# Swapping residues in an antibody Fv against a STAS/SEC14 protein

The target is a STAS/SEC14 domain-containing protein from Bacteroidota.

Target sequence: MDRYKILWKNEHIGRLTKIIPDMSYLEGTWEPNSTDLAQKFTDLISNFDTKSVMLNPIKGIRAILEDQNSYQTHISVISLGVNNELLVKKIIEESAIEWLLKNVPEE

Starting Fv, numbered sequentially along each chain: VH: QVQLQQSDAELVKPGASVKISCKASGYSLNPYPLHWAKQKPEQGLEWIGYIISLIGITKYNEKFKGKATLTADKSSSTAYMQLNSLTSEDSAVYFCKRARANHWGQGTTLTVSS VL: DIQMTQSPASLSVSVGETVTITCRASENDAFYLAWYQQKQGKSPQLLVYAASNLFDGVPSRFSGSGSGTQYSLKINSLQSEDFGSYYCQHSSDDYSTFGGGTRLEIK

Predicted complex (target, then binder):
């Protein structure tokens, strides 16, 4: 349970390790893969407005968190801090999930 | 190193209000939830709620809605808990904490006495 | 609301003994179960998160386990600094509850 895969654009781009859950939030250490897509994701999450995403997590940088049992959870990245400390919010509201499924870019 | 420093013990009369502070040093409170808990003598802990100071988002234990109000000042890295309409049942030690911190704040003892 | 039943409420033991403390939760998600130690006059400190992961710096004589609705904290070869109170905590995305606590006293 101390290792979660991060999927973005349907690819495994890294891991979130040393995870401490805090209700609907998760904190952990971001460990990117060495691929170009993983670097692109890391660049995206390194430079955005945390305040705006916290007010509307669905419109933030979204990914999938996959646990060791292959259960997948939609997440929004909230902050990447010092020492690769990553904070994410689980998107668990049914209406938010439905909106995401309708409005996720397909291309 | 993360440290949470709480305000000093308070002695107050029934019916009054009190505001307890929790100041973070060694890192920013943002964007992490900061939780509050209550512990009465020889009793367990009760979760009160949390605040995310960046945007003022709060979540409360239903038992404490109307009793506790959580606020924060982003510029001073300080969170506050106000307790209203105090009774002897509010006499307790109150802690602030962050999930990833090694330990909680040192606690603030509140005594409600006539 | 999450109901937590922690046992025993108190226990008198000697240095070197092995102790097991249990928590029963009305809802069962090991990911959200934590254990805390509180020494007299001090604030609680995190020992275990996600039911079985030791927090950094916690001695290996501590271990957490459990599944379903029942979770345990075990202390092997009890040391003098281990006396105090222990609390489990279970949370959901909306609510958090502590167990009633276990006071561990020297015999």
């Amino acid at each position: 349970m101390d290792r979660y895969k991060i999927l973005w654009k349907n690819e495994h781009i890294g891991r979130l390790t040393k995870i401490i859950p805090d209700m609907s939030y998760l904190e952990g250490t971001w460990e990117p893969n060495s691929t170009d897509l993983a670097q692109k994701f890391t660049d995206l999450i390194s430079n955005f407005d945390t305040k705006s995403v916290m007010l509307n997590p669905i419109k933030g940088i979204r990914a999938i968190l996959e646990d060791q049992n292959s259960y997948q959870t939609h997440i929004s990245v909230i902050s990447l801090g010092v020492n690769n400390e990553l904070l994410v919010k689980k998107i668990i509201e049914e209406s938010a999930i439905e909106w995401l499924l309708k409005n996720v870019p397909e291309e | 190193q993360v440290q949470l420093q709480q305000s000093d013990a308070e002695l107050v009369k029934p019916g009054a209000s009190v505001k307890i502070s929790c100041k973070a040093s060694g890192y920013s409170l943002n964007p992490y939830p900061l939780h509050w808990a209550k512990q009465k003598p020889e009793q367990g802990l009760e979760w009160i709620g949390y605040i995310i100071s960046l945007i003022g988002i709060t979540k409360y234990n239903e038992k404490f809605k109307g009793k506790a109000t959580l606020t924060a000042d982003k510029s001073s890295s300080t969170a506050y808990m106000q307790l209203n309409s105090l009774t002897s049942e509010d006499s307790a030690v109150y802690f602030c904490k962050r999930a990833r911190a090694n330990h909680w704040g040192q606690g603030t003892t509140l005594t409600v006495s006539s | 609301d999450i109901q937590m039943t922690q046992s025993p409420a108190s226990l008198s033991v000697s240095v070197g003994e092995t102790v097991t403390i249990t928590c029963r939760a009305s809802e069962n998600d090991a990911f959200y179960l934590a254990w805390y130690q509180q020494k007299q006059g001090k604030s609680p400190q995190l020992l275990v998160y996600a039911a079985s992961n030791l927090f950094d710096g916690v001695p290996s004589r501590f271990s957490g386990s459990g599944s379903g609705t029942q979770y345990s904290l075990k202390i092997n070869s009890l040391q003098s600094e281990d006396f105090g109170s222990y609390y489990c905590q279970h949370s959901s995305d909306d609510y958090s509850t502590f167990g009633g606590g276990t006071r561990l006293e020297i015999k």

Every structure and outcome here comes from computation, not from experiment.

## Light S91W/D93I

Would ordering light S91W/D93I give me a better binder? No, a worse one is predicted. Light Trp91 rests against target Pro21 and Met23, where serine only grazed Met23. Light Ile93 keeps target Ser24 but gives up the aspartate's contact with Ile92 and salt bridge to Lys90. Either swap could be responsible.

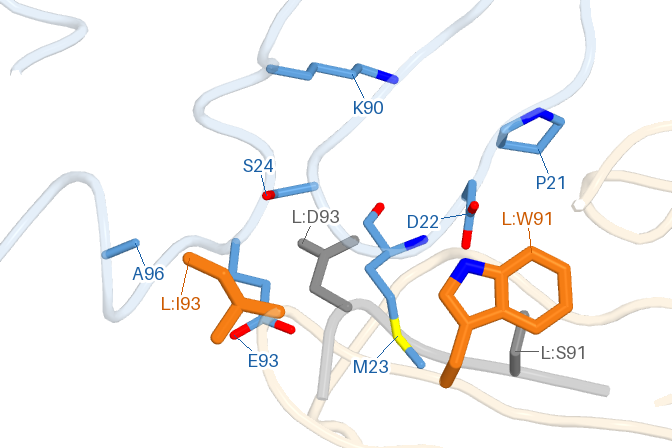
Light S91W/D93I near target Pro21, Met23, Ser24 and Lys90, with old side chains gray, new ones orange and target residues blue. Here and below, any dashes link polar atoms that lie close in one sampled model; the text counts only contacts that most of the models share.

## Heavy H35N/I52R

Is binding better after heavy H35N/I52R, or not? It's predicted to be far worse. In the parent sequence, heavy His35 hydrogen-bonds to target Asp22, and heavy Ile52 lies against target Tyr25 and Met54. Arginine may suit that greasy patch poorly, but the mutant has no reliable pose to inspect.

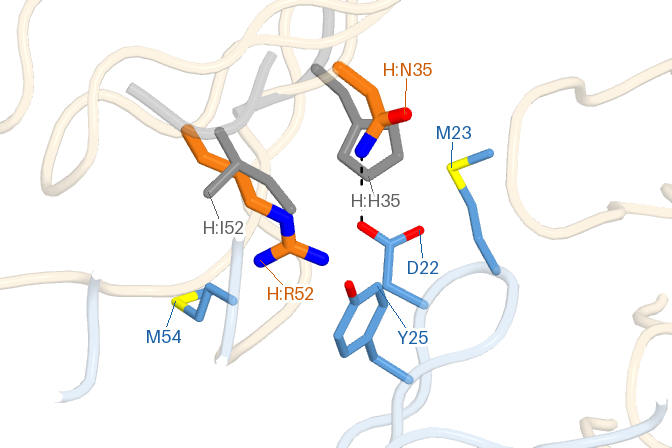
Heavy H35N/I52R with target Asp22, Met23, Tyr25 and Met54.

## Heavy P33L/A101L

Is binding impaired by heavy P33L/A101L? Not at all; predicted binding is enhanced, and this becomes the parent sequence. Heavy Leu33 keeps proline's contacts with target Asp22 and Tyr25 and also reaches Met23. Heavy position 101 makes no lasting contact either way, so the added packing is a plausible but unisolated cause.

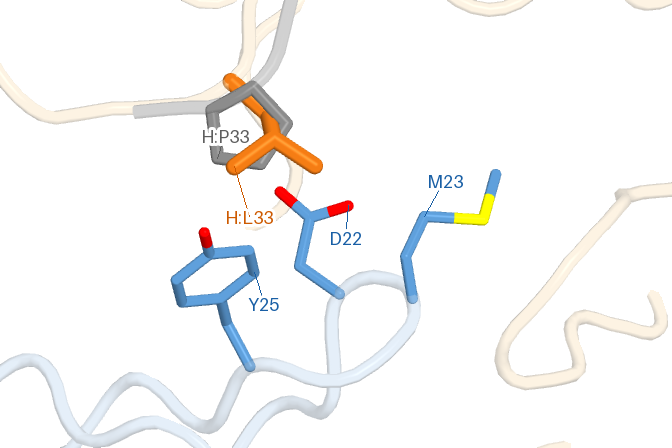
Heavy P33L beside target Asp22, Met23 and Tyr25.

## Heavy R98K and light Y32G

Does heavy R98K with light Y32G reduce the hold on the target? Yes, the modelled hold is reduced. Though still positive, heavy Lys98 misses arginine's salt bridges to target Glu27 and Glu85. Light Gly32 lacks the ring that covered target Ile20 and Pro21.

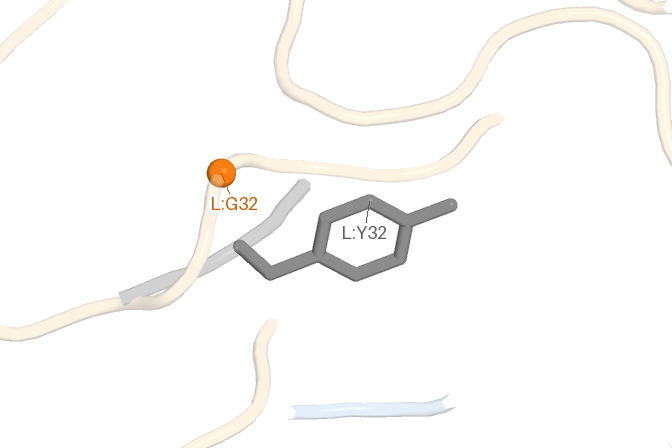
Light Y32G, with the parent laid onto the mutant's pose and no target residue near enough to draw.

## Heavy L54T and light N53F

Would heavy L54T with light N53F give me a better binder? No, expect a worse one. The shorter, more polar heavy Thr54 loses leucine's packing against target Thr50 and Lys51. Light Phe53 settles against target Asp2, which asparagine only brushed, but a carboxylate probably offers the ring little.

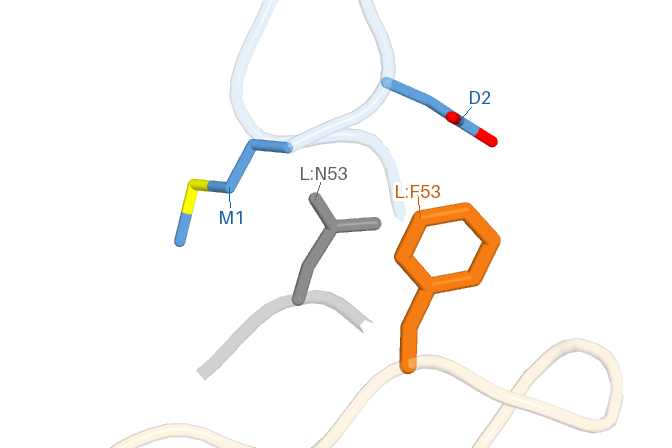
Light N53F near target Met1 and Asp2.

## Heavy L33R/R100L

Is binding better after heavy L33R/R100L? No, it's computed to be worse. Heavy Arg33 keeps leucine's contacts but brings positive charge near target Lys89. Heavy Leu100 meets target Asp22 and Met23, abandoning arginine's salt bridge to Glu85 and hydrogen bonds to Thr29 and the Lys18 and Gly28 backbones.

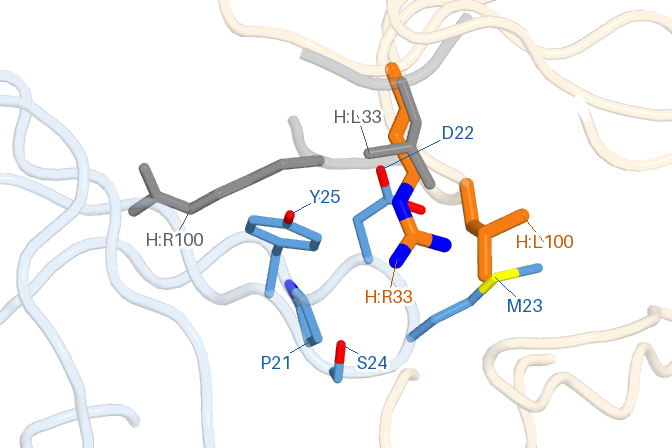
Heavy L33R/R100L along target Pro21 to Tyr25, with the parent laid onto the mutant's pose.

## Heavy L33P/I52D and light Y49V/N53H

Is binding impaired by heavy L33P/I52D with light Y49V/N53H? Yes, severely, according to the prediction. No dependable pose emerges. The heavy swaps undo Leu33 and put a charge where Ile52 met target Tyr25 and Met54, while light Val49 removes a ring from target Ile20. Lost hydrophobic packing may be the cause.

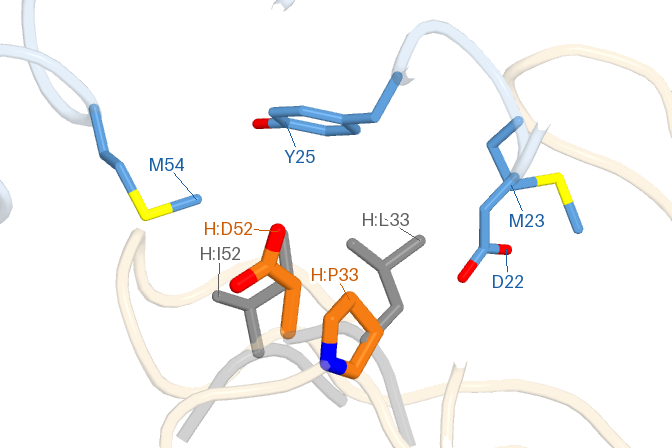
Heavy L33P/I52D laid onto the parent's pose, near target Asp22, Met23, Tyr25 and Met54.

## Heavy P31D/R98D/R100K and light Y49R

Does heavy P31D/R98D/R100K with light Y49R loosen the hold? Yes, the predicted hold is weaker. Heavy Asp98 forfeits the salt bridges to target Glu27 and Glu85. Heavy Lys100 pairs with both but lacks arginine's hydrogen bonds, and heavy Asp31 only skims the surface proline rested on. Light Arg49 keeps target Ile20 and adds Pro21.

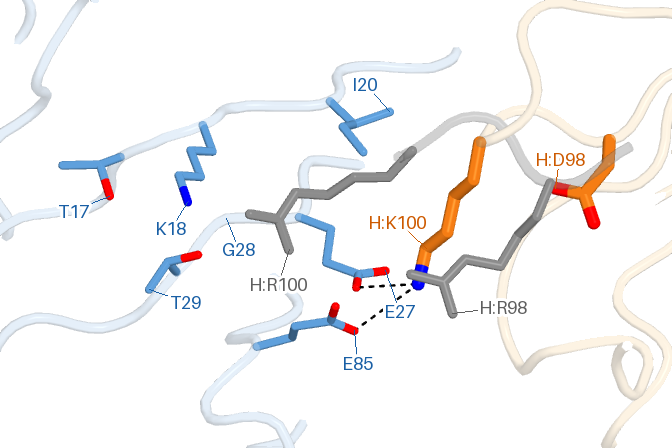
Heavy R98D/R100K near target Lys18, Glu27, Thr29 and Glu85.

## Light Y32R/Y49R

Would ordering light Y32R/Y49R give me a better binder? Yes, a better one is predicted, and both swaps join the parent sequence. Where tyrosine simply leaned on target Ile20, light Arg49 adds a salt bridge to target Asp2 and a hydrogen bond to the Ile19 backbone. Light Arg32 bonds to the backbone of target Met23, despite sitting near positive Lys90. These polar contacts plausibly explain the gain.

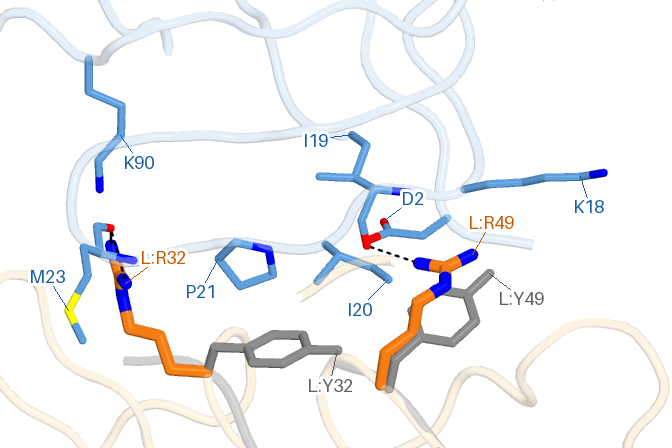
Light Y32R/Y49R with target Asp2, Ile19, Ile20, Met23 and Lys90.

## Heavy L54E/I55F and light N53S/D93I

Is binding better after heavy L54E/I55F with light N53S/D93I, or not? It's predicted to be much worse. Heavy Leu54 and Ile55 had covered target Thr50, Lys51, Met54 and Leu55. A charge and a bulky ring may fit badly there, but without a trustworthy pose that remains a guess.

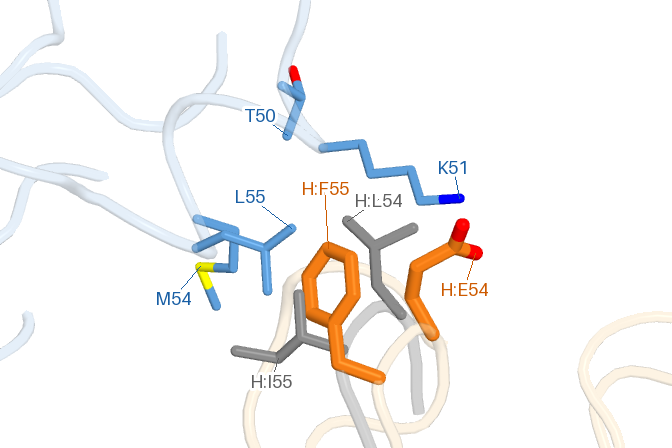
Heavy L54E/I55F beside target Thr50, Lys51, Met54 and Leu55.

## Light R49Y/S91T

Is binding impaired by light R49Y/S91T? No, predicted binding is preserved, and the parent sequence stays. Light Tyr49 lies along target Lys18 to Ile20 without arginine's polar bonds, while light Thr91 gains target Met23. The swaps may offset each other, or both may matter little.

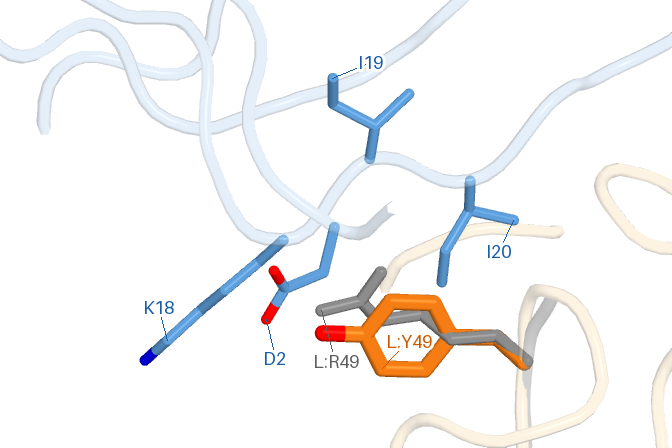
Light R49Y with target Asp2, Lys18, Ile19 and Ile20.

## Heavy Y50K and light D93E

Does heavy Y50K with light D93E reduce the hold? Yes, the computed hold drops sharply, and the Fv cannot be placed with confidence. Both original residues touched target Met23. Trading an aromatic ring for a charge seems more disruptive than lengthening an acid, though neither is tested alone.

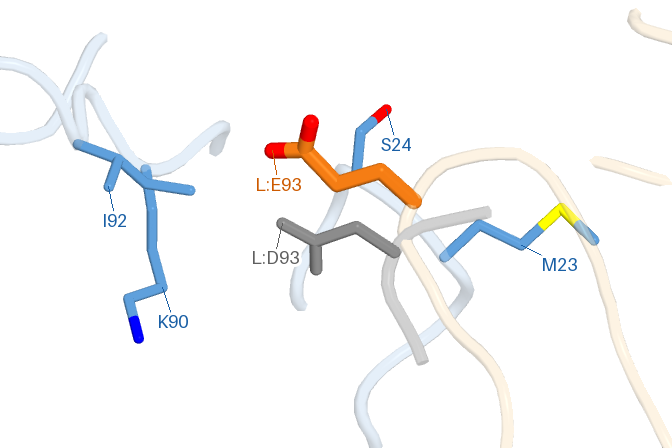
Light D93E near target Met23, Ser24, Lys90 and Ile92.

## Heavy L54Y and light R32L/D93T/Y95W

Would heavy L54Y with light R32L/D93T/Y95W give me a better binder? No, expect a far worse one. Light Leu32 loses the hydrogen bond to the backbone of target Met23, and light Thr93 trades target Met23 for Ile92. The other swaps keep their contacts, so the size of the drop is largely unexplained.

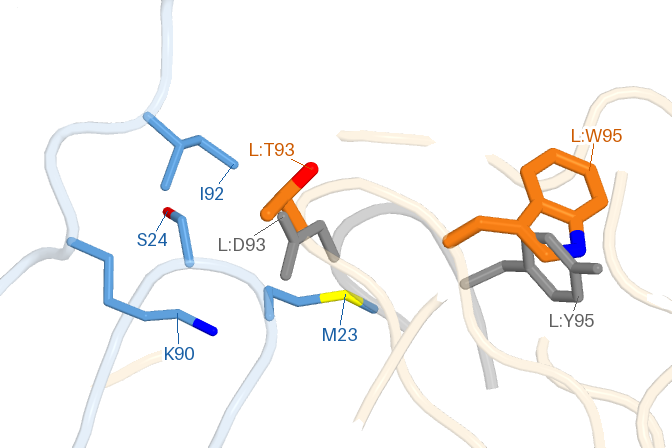
Light D93T/Y95W beside target Met23, Ser24, Lys90 and Ile92.

## Heavy S53L/I57E and light D93E/Y95S

Is binding better after heavy S53L/I57E with light D93E/Y95S? Better, yes, in the prediction, and all four enter the parent sequence. The contacts don't show why. Neither heavy position steadily engages the target, light Glu93 keeps target Met23 and Ser24, and light position 95 stays marginal. Since D93E is tolerated here, heavy Y50K looks the likelier culprit in their earlier pairing.

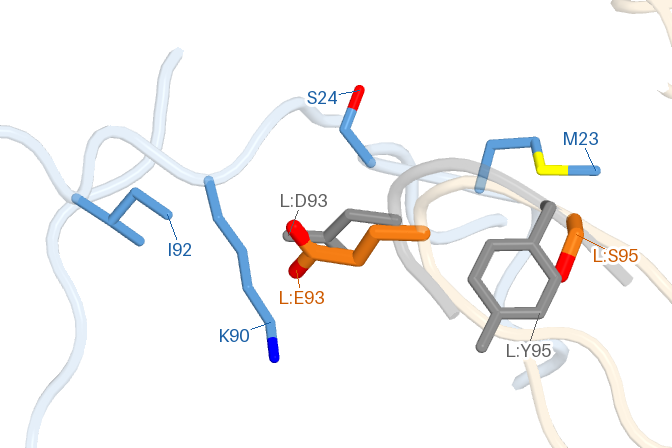
Light D93E/Y95S with target Met23, Ser24, Lys90 and Ile92.

## Heavy P31E/H35L and light R32G/E93V

Is binding impaired by heavy P31E/H35L with light R32G/E93V? Yes, modelled binding is greatly impaired, leaving no convincing pose. Heavy Leu35 cannot make histidine's hydrogen bond to target Asp22, nor light Gly32 arginine's bond to target Met23. Both losses may contribute.

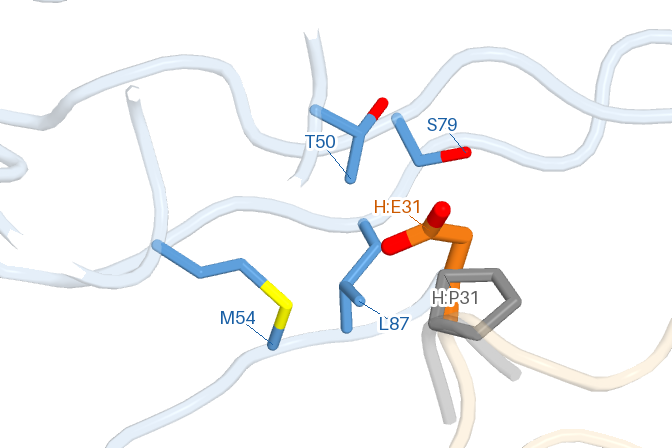
Heavy P31E laid onto the parent's pose, near target Thr50, Met54, Ser79 and Leu87.

## Light R49Y/S91T, revisited

Does light R49Y/S91T weaken the hold of the updated parent sequence? No, the predicted hold is about the same, and the swaps are not kept. Again light Tyr49 gives up the salt bridge to target Asp2 while light Thr91 picks up target Met23.

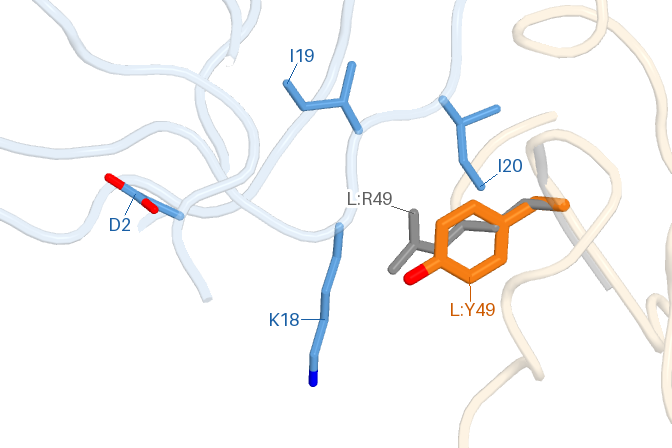
Light R49Y beside target Asp2 and Lys18 to Ile20.

## Heavy Y32N and light D94E

Would ordering heavy Y32N with light D94E give me a better binder? No, a worse one is predicted. Heavy Asn32 hydrogen-bonds to target Glu27 instead of Glu85, and heavy Arg100 loses its salt bridge to target Glu85 too. Light position 94 only grazes target Met23 either way, so the heavy swap seems the likelier cause.

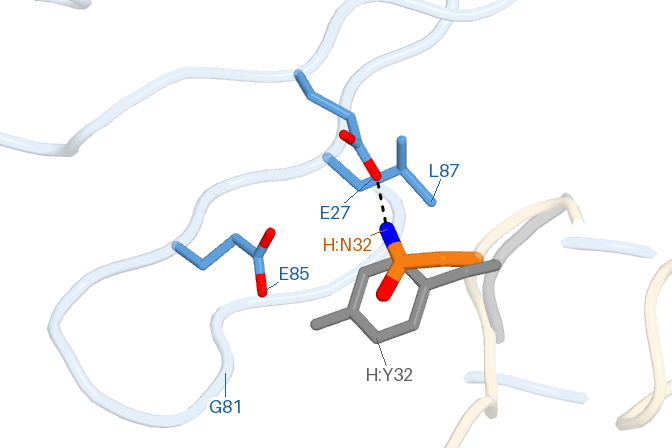
Heavy Y32N with target Glu27, Gly81, Glu85 and Leu87.

## Heavy R98W/A99G and light R32Y/D56N

Is binding better after heavy R98W/A99G with light R32Y/D56N, or not? It's computed to be worse. Heavy Trp98 drops the salt bridges to target Glu27 and Glu85, and light Asn56 the one to target Lys18. Heavy Gly99 hardly reaches target Asp22, although light Tyr32 preserves the backbone bond to target Met23.

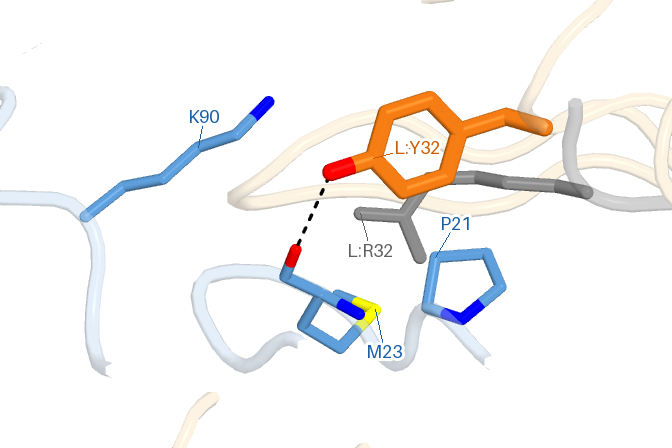
Light R32Y near target Pro21, Met23 and Lys90.

## The resulting design

The best design carries heavy P33L/S53L/I57E/A101L and light Y32R/Y49R/D93E/Y95S. It is predicted to bind far better than the start, with a confidently modelled interface.

Final sequence: VH: QVQLQQSDAELVKPGASVKISCKASGYSLNPYLLHWAKQKPEQGLEWIGYIILLIGETKYNEKFKGKATLTADKSSSTAYMQLNSLTSEDSAVYFCKRARLNHWGQGTTLTVSS VL: DIQMTQSPASLSVSVGETVTITCRASENDAFRLAWYQQKQGKSPQLLVRAASNLFDGVPSRFSGSGSGTQYSLKINSLQSEDFGSYYCQHSSEDSSTFGGGTRLEIK

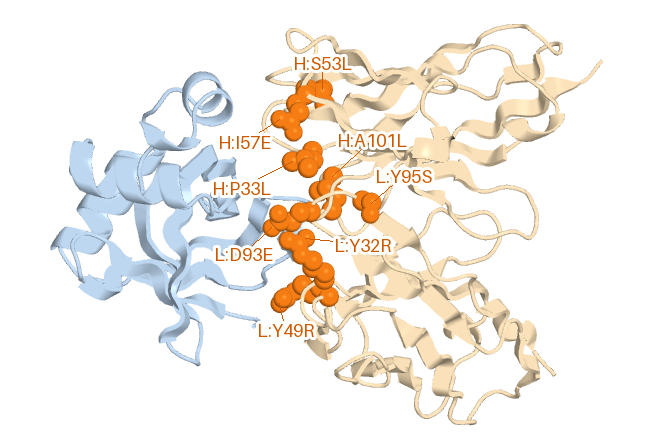
The final complex, with the target pale blue, the binder pale orange and changed side chains as orange spheres.

## What this target wants

The predictions favor surrounding target Asp22, Met23 and Tyr25 with hydrophobic side chains at heavy Leu33, Trp47, Tyr50 and Ile52, plus a hydrogen bond from heavy His35. Aliphatic heavy Leu54 and Ile55 suit the target helix around Met54. Target Glu27 and Glu85 call for heavy Arg98 and Arg100, supported by heavy Tyr32.

On the light chain, the favored design has Phe31 against target Tyr4, Pro21 and Leu26, a hydrogen-bond donor at position 32, and Asp56 facing target Lys18. Light position 49 appears to accept arginine or tyrosine.

The predictions disfavor replacing either heavy arginine, even with lysine, changing heavy Tyr32, His35 or Leu54, and putting charges at heavy positions 31, 33, 50 or 52. Each of those swaps came with others, so their individual costs are inferred.